Q: The target is a phage tail assembly protein from Burkholderiaceae: MTHSNPDTTPSTDPTATNRQADPFQPFCTLELCLPIEVNGEPVQSLTVRRPTVRDNILAVKAGKAQNMVPAEEDLQLFAGLTGLTPPQLMQLDMADFLALQEIYANFLKRPPKS

The starting nanobody, numbered sequentially, is: QVQLVESGGGLVQAGGSLRLSCAASGFTLRNSITHWYRQAPGKEREWVAAIDTRRGSTHYADSVKGRFTISRDNAKNTVYLQMNSLKPEDTAVYYCNVQLMSSDYPGGIYWGQGTQVTVSA

Co-folded model of the target and the binder:
């Protein structure tokens, strides 16, 4: 069964996919520009779990133990947030990798006072 | 060996309720993000709801908020979608999708085969 990537989400602006309408969303789904192969199957979207302090500490520890450059440390972090491995994530198009970084950065924003 | 099976679909009158189940075998759902999607004939597949089965947090599409509730029973290795106040436009095949967050199943992403929901006027 070929899974097509839905470009529409139920939001007030259908072109504003992945934009944060609710800053407390527990996860965000990224639609990939180019699919990756995961365990022999094409994957066209990835769900990214909202990070905790534990997720960050585990990635930083892995980076320090192996003298990783910043991109490698990001892969360790994203592996923890997606359930994929760093080698699986290395298949990402750079535009999708940058989108993952943006999703992570958006999770770190605190909501403004209303 | 690894399988997701949706069940609980059927024919129901508008205003009625159904509870869908997504049961896993061959792996555990307790550390995952589990989604429900739906697809009506001739339309694109549409995201409906999701749950982080470890943390219990949920998120819903605007079209179903207040009417649908996603939940889990980790002991039964099952995720549920309680659908209340059903409308004819909810008619679709409903699919569950699991993204495992466990190191035991790295990159585990699975789809069920779907269960038909039909809401008559």
């Amino acid at each position: 069964m070929t899974h097509s990537n839905p470009d529409t989400t139920p939001s007030t602006d259908p072109t504003a996919t992945n934009r944060q309408a609710d800053p407390f969303q527990p996860f965000c789904t990224l639609e990939l520009c180019l699919p990756i192969e995961v365990n022999g199957e094409p994957v066209q979207s990835l769900t990214v779990r909202r990070p905790t302090v534990r997720d960050n500490i585990l990635a930083v520890k892995a980076g320090k133990a192996q003298n990783m450059v910043p991109a490698e440390e990001d892969l360790q972090l994203f592996a923890g947030l997606t359930g994929l491995t760093p080698p699986q994530l290395m298949q990402l198009d750079m535009a999708d990798f940058l989108a993952l970084q943006e999703i992570y950065a958006n999770f770190l924003k605190r909501p403004p006072k209303s | 060996q690894v399988q997701l099976v949706e069940s609980g679909g059927g024919l129901v009158q508008a205003g009625g309720s159904l509870r869908l189940s997504c049961a896993a075998s061959g792996f555990t759902l307790r550390n995952s993000i589990t989604h429900w999607y739906r697809q009506a004939p001739g339309k694109e597949r549409e995201w409906v709801a999701a749950i982080d089965t470890r943390r219990g947090s949920t998120h819903y599409a605007d079209s179903v908020k207040g009417r649908f509730t996603i939940s889990r029973d980790n002991a039964k290795n099952t995720v549920y979608l309680q659908m209340n106040s059903l409308k004819p436009e909810d008619t679709a095949v409903y699919y569950c999708n699991v993204q495992l967050m466990s190191s035991d199943y790295p990159g585990g992403i699975y789809w069920g085969q779907g269960t038909q929901v039909t809401v008559s006027a």

A: Every structure and binding outcome here is computed, not measured.

Q: Does N31D/L100T weaken or strengthen the binder's predicted grip?

A: It weakens it greatly. Binder N31, in CDR1, hydrogen-bonds to target R49, while L100 in CDR3 grazes target T82 and G83. The variant cannot be placed reliably, so its contacts offer no explanation.

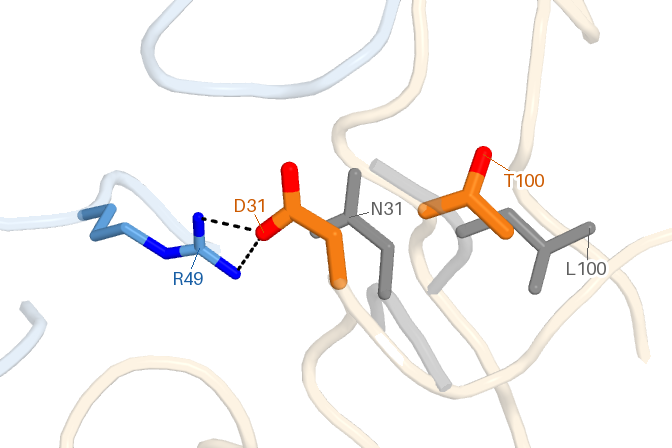
N31D/L100T near target R49, with old side chains gray, new ones orange and target residues blue. These views use one predicted model apiece and draw its polar contacts as dashes; only those that persist from model to model count as bonds in the text.

Q: With N31D/R54A, would modelled binding get stronger?

A: Yes, and this becomes the parent sequence. The binder repositions, and D31 forms a salt bridge to target R49 in place of a hydrogen bond. In CDR2, A54 removes a positive charge beside that same arginine. Both swaps plausibly suit its charge, and the previous loss may have come from L100T or from retaining R54.

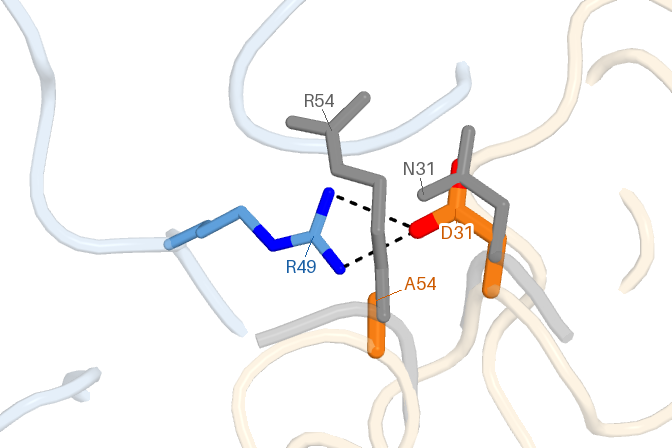
N31D/R54A near target R49.

Q: Is predicted binding enhanced by D52S/I109V?

A: No, it is sharply diminished. Binder D52 in CDR2 salt-bridges to target R49, and I109 in CDR3 rests against target V43. No dependable complex emerges, perhaps because serine drops the charge and valine has less reach.

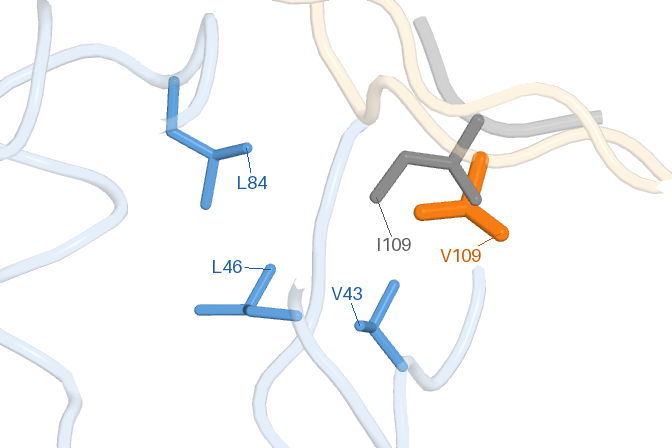
I109V laid onto the parent's pose, near target V43, L46 and L84.

Q: Does D52N/Q99D make the binder stick better in the model?

A: No, much worse, with no trustworthy placement. Asparagine keeps D52's shape without its charge. Binder Q99 in CDR3 hydrogen-bonds to the backbone of target T47 and T82, and aspartate is shorter and cannot donate such bonds.

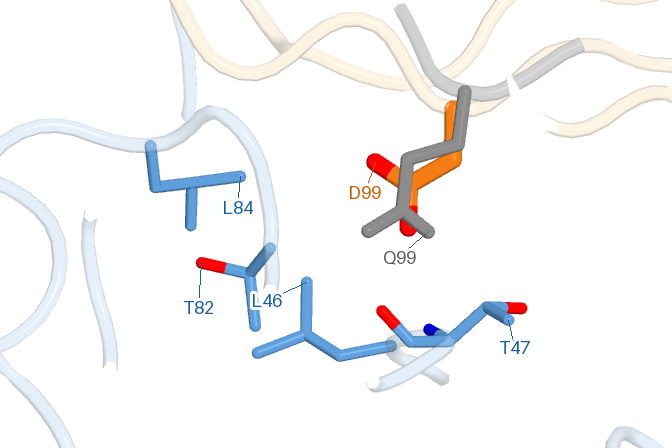
Q99D laid onto the parent's pose, near target T47 and T82.

Q: Is predicted binding lost with D31K/D52L?

A: Yes, it falls steeply, leaving the complex uncertain. Both aspartates that pair with target R49 are gone, and lysine probably adds repulsion.

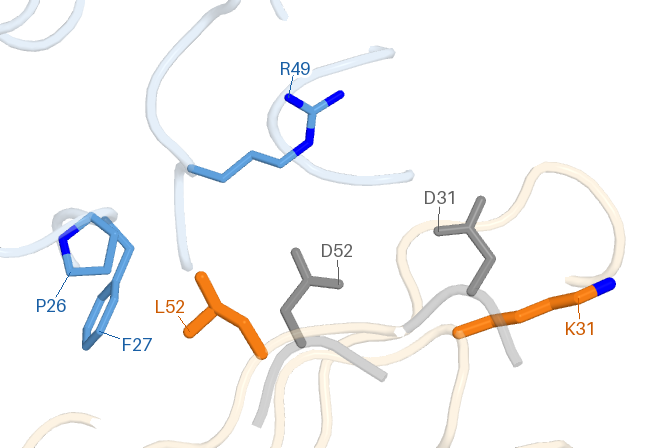
D31K/D52L near target P26, F27 and R49.

Q: Which way does D52Y/Q99W move the predicted grip?

A: It becomes far weaker, with no reliable arrangement. Large rings replace the salt bridge to target R49 and the glutamine that bonds to the target backbone, and may crowd both sites.

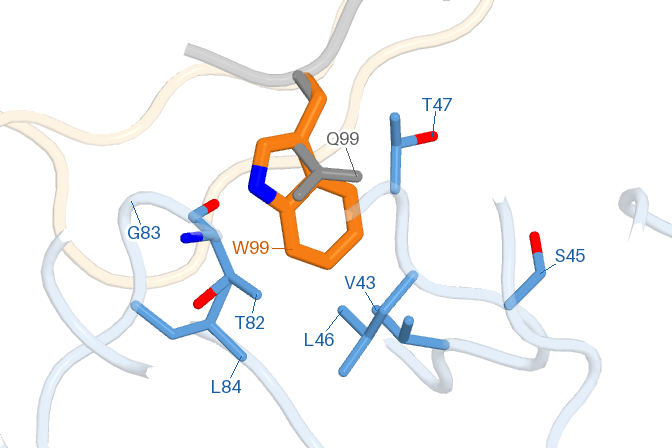
Q99W laid onto the parent's pose, near target T47, T82 and L84.

Q: Would Q99I/L100N be expected to strengthen binding?

A: No, it would weaken it severely, and the binder's position is unresolved. Isoleucine's side chain cannot make Q99's hydrogen bonds. L100 has little target contact, though it could help shape CDR3.

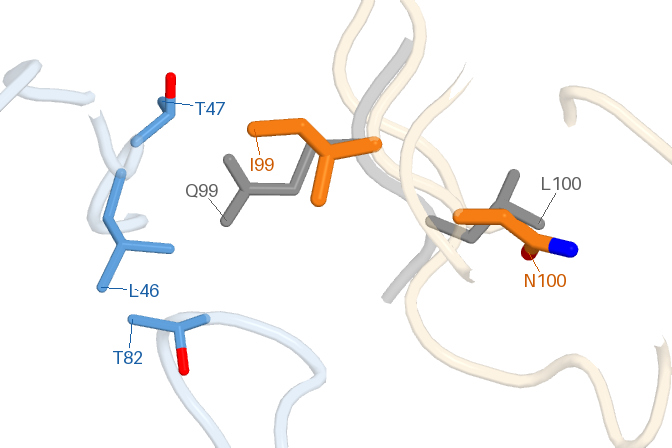
Q99I/L100N laid onto the parent's pose, near target L46, T47 and T82.

Q: Does I51Y/R55I enhance modelled binding?

A: No, it greatly diminishes it. In CDR2, binder R55 lies along target R49 despite their like charges, bonds to the backbone of target R50 and salt-bridges to target D55. Isoleucine merely brushes target P26, while Y51 loses I51's light touch on target F27.

The binder moves, gaining contacts with target F27 and L84 but losing others with Q25, P26 and N39. Unlike R54, this arginine seems to offer enough to offset its charge, though the tyrosine may share the blame.

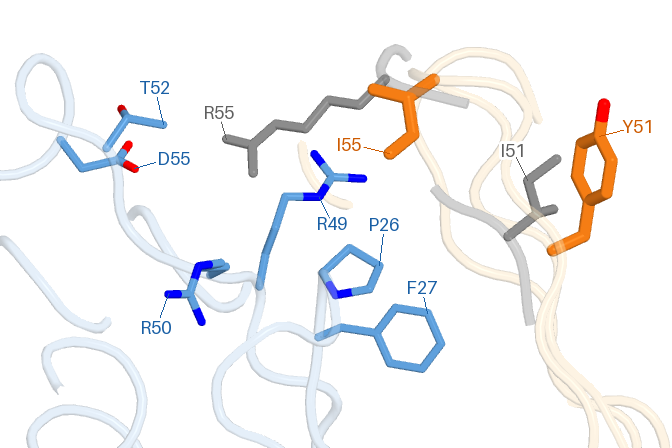
I51Y/R55I near target F27, R49, R50 and D55.

Q: Is D31N/Y105Q predicted to stick better?

A: No, worse. The binder shifts, and position 31 returns from a salt bridge to a hydrogen bond with target R49. In CDR3, Q105 loses tyrosine's faint contact with target G83. This fits a preference for acid at 31 without isolating it.

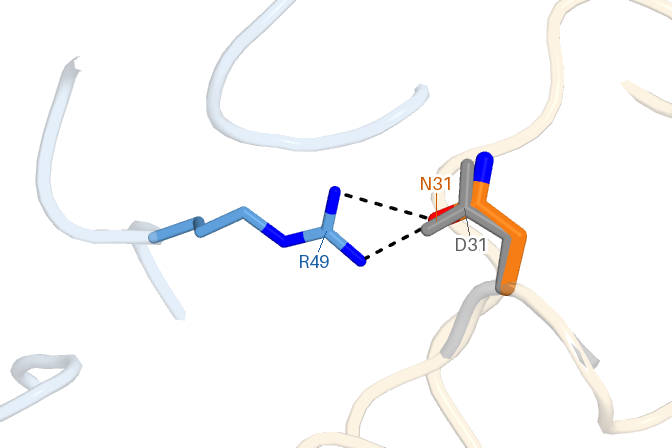
D31N near target R49, with the old binder laid onto the new pose.

Q: Does D52E/M101Q cost predicted binding?

A: Yes, heavily, and no credible complex results. Glutamate keeps the charge but may be too long for D52's bridge. Binder M101 in CDR3 nestles against target R49 and T82, where a polar amide may fit less well.

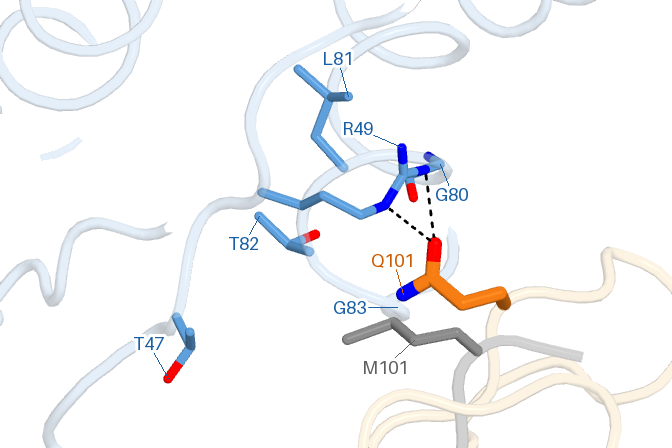
M101Q near target R49, L81 and T82.

Q: Does S57L/H59N loosen or tighten the modelled grip?

A: It tightens it, and both CDR2 swaps enter the parent sequence. Binder S57 touches target P26, whereas L57 reaches F24 too as the binder resettles. N59 gives up histidine's packing against target Q25 but keeps the hydrogen bond to it and the contact with F27. Leucine covering nonpolar rings is a plausible source of the gain.

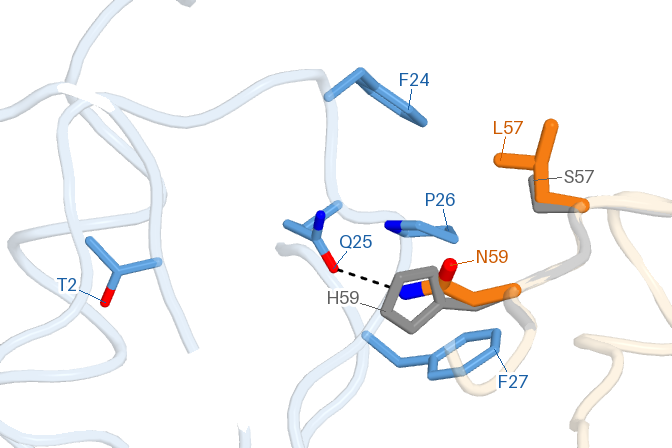
S57L/H59N near target F24, Q25, P26 and F27.

Q: With Q99N/M101Q, would predicted binding get stronger?

A: No, far weaker, without a convincing placement. Asparagine retains Q99's amide but may fall short of the target backbone. Glutamine replaces a methionine now touching target R49, L81, T82 and G83.

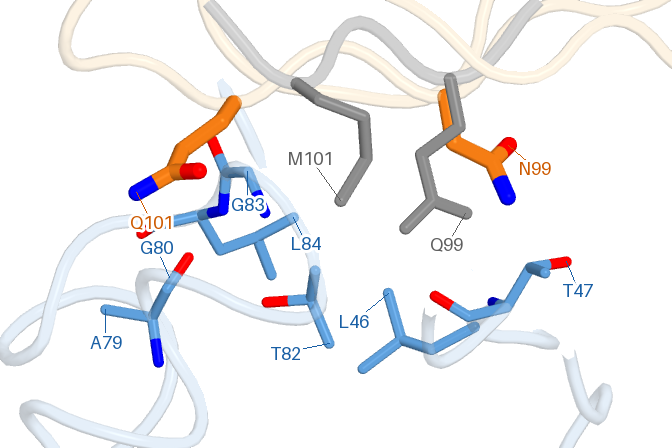
Q99N/M101Q laid onto the parent's pose, near target T47, T82 and G83.

Q: Is computed binding enhanced by R30S/Y105W?

A: Yes, and the parent sequence takes both swaps. Neither arginine nor serine at binder position 30 in CDR1 makes lasting target contact, and W105 only skims target G83, as tyrosine does. The contacts do not explain this gain.

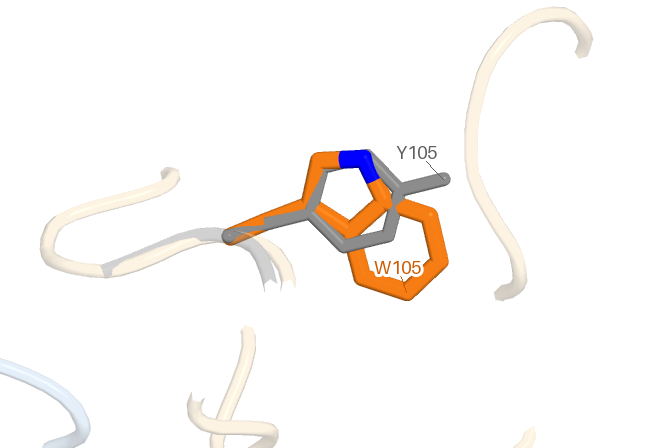
Y105W, with no target residue close enough to be drawn.

Q: Does D52S/R55I improve the predicted hold?

A: No, it makes it much worse, and the complex is ill-defined. Binder D52 now touches target F27 as well as bridging to R49, and R55 bonds to the backbone of target R50. The new side chains can supply neither that bridge nor, at 55, that bond.

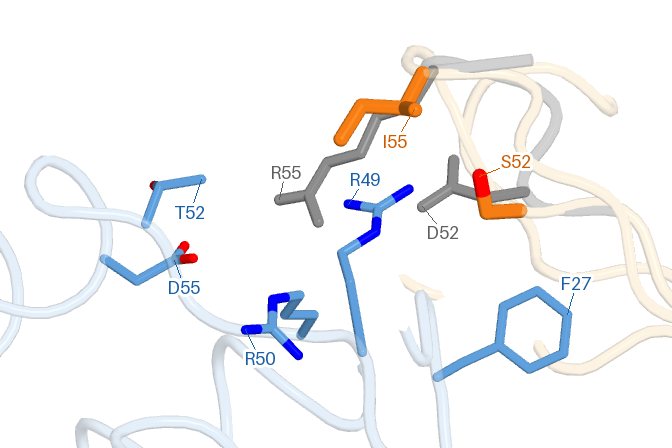
D52S/R55I laid onto the parent's pose, near target F27, R49 and R50.

Q: On this parent sequence, is predicted binding lost with D52E/M101Q?

A: Yes, it again drops sharply, with no secure placement. The intervening gains do not compensate for lengthening the acid beside target R49 while replacing the methionine against R49, L81 and T82.

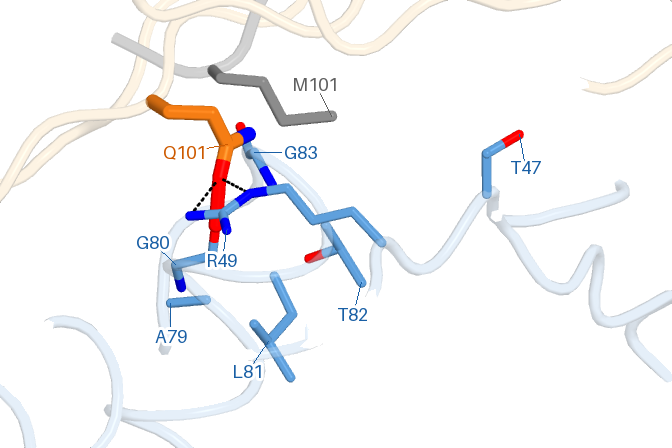
M101Q near target R49, L81 and T82.

Q: Does T58A/Q99S weaken or strengthen the expected grip?

A: It weakens it greatly, leaving the binder's position in doubt. Binder T58 in CDR2 only brushes target P26 and F27, so the likelier cause is serine being too short for Q99's bonds to the target backbone.

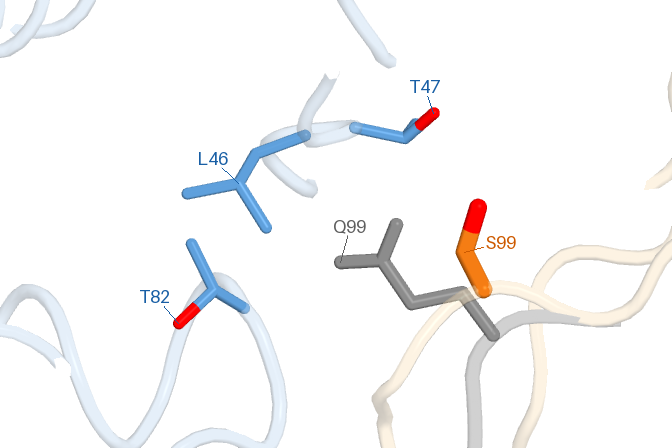
T58A/Q99S laid onto the parent's pose, near target L46, T47 and T82.

Q: Which design comes out best?

A: The one carrying R30S/N31D/R54A/S57L/H59N/Y105W, predicted to bind far better than the start, with a confidently modelled interface: QVQLVESGGGLVQAGGSLRLSCAASGFTLSDSITHWYRQAPGKEREWVAAIDTARGLTNYADSVKGRFTISRDNAKNTVYLQMNSLKPEDTAVYYCNVQLMSSDWPGGIYWGQGTQVTVSA

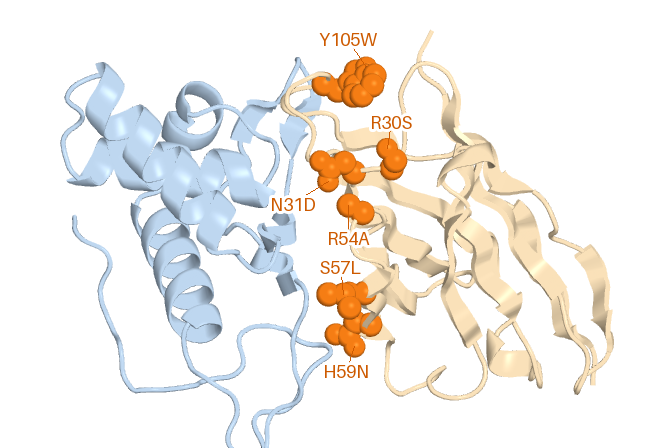
The final complex, with the target pale blue, the binder pale orange and side chains that differ from the start as orange spheres.

Q: What does this target want from a binder?

A: The predictions favor acids around target R49, from binder D31 and D52, with a small neutral residue at 54. They also favor keeping R55, which reaches the target backbone. Target F24, P26 and F27 suit nonpolar cover from binder L57, I33 and A50, while binder N59 and H35 hydrogen-bond to target Q25 and T47.

In CDR3, they favor glutamine at 99 for bonding to the backbone of target T47 and T82, and methionine at 101 against R49, L81 and T82. Binder P106 and G107 add backbone bonds to target N39, and I109 covers target V43. S30 and W105 accompany a gain of unknown cause.

The predictions discourage positive charge at 31 or 54 and replacing D52, R55, Q99 or M101, even conservatively. Every step changes two residues, however, so each position's individual role remains an inference.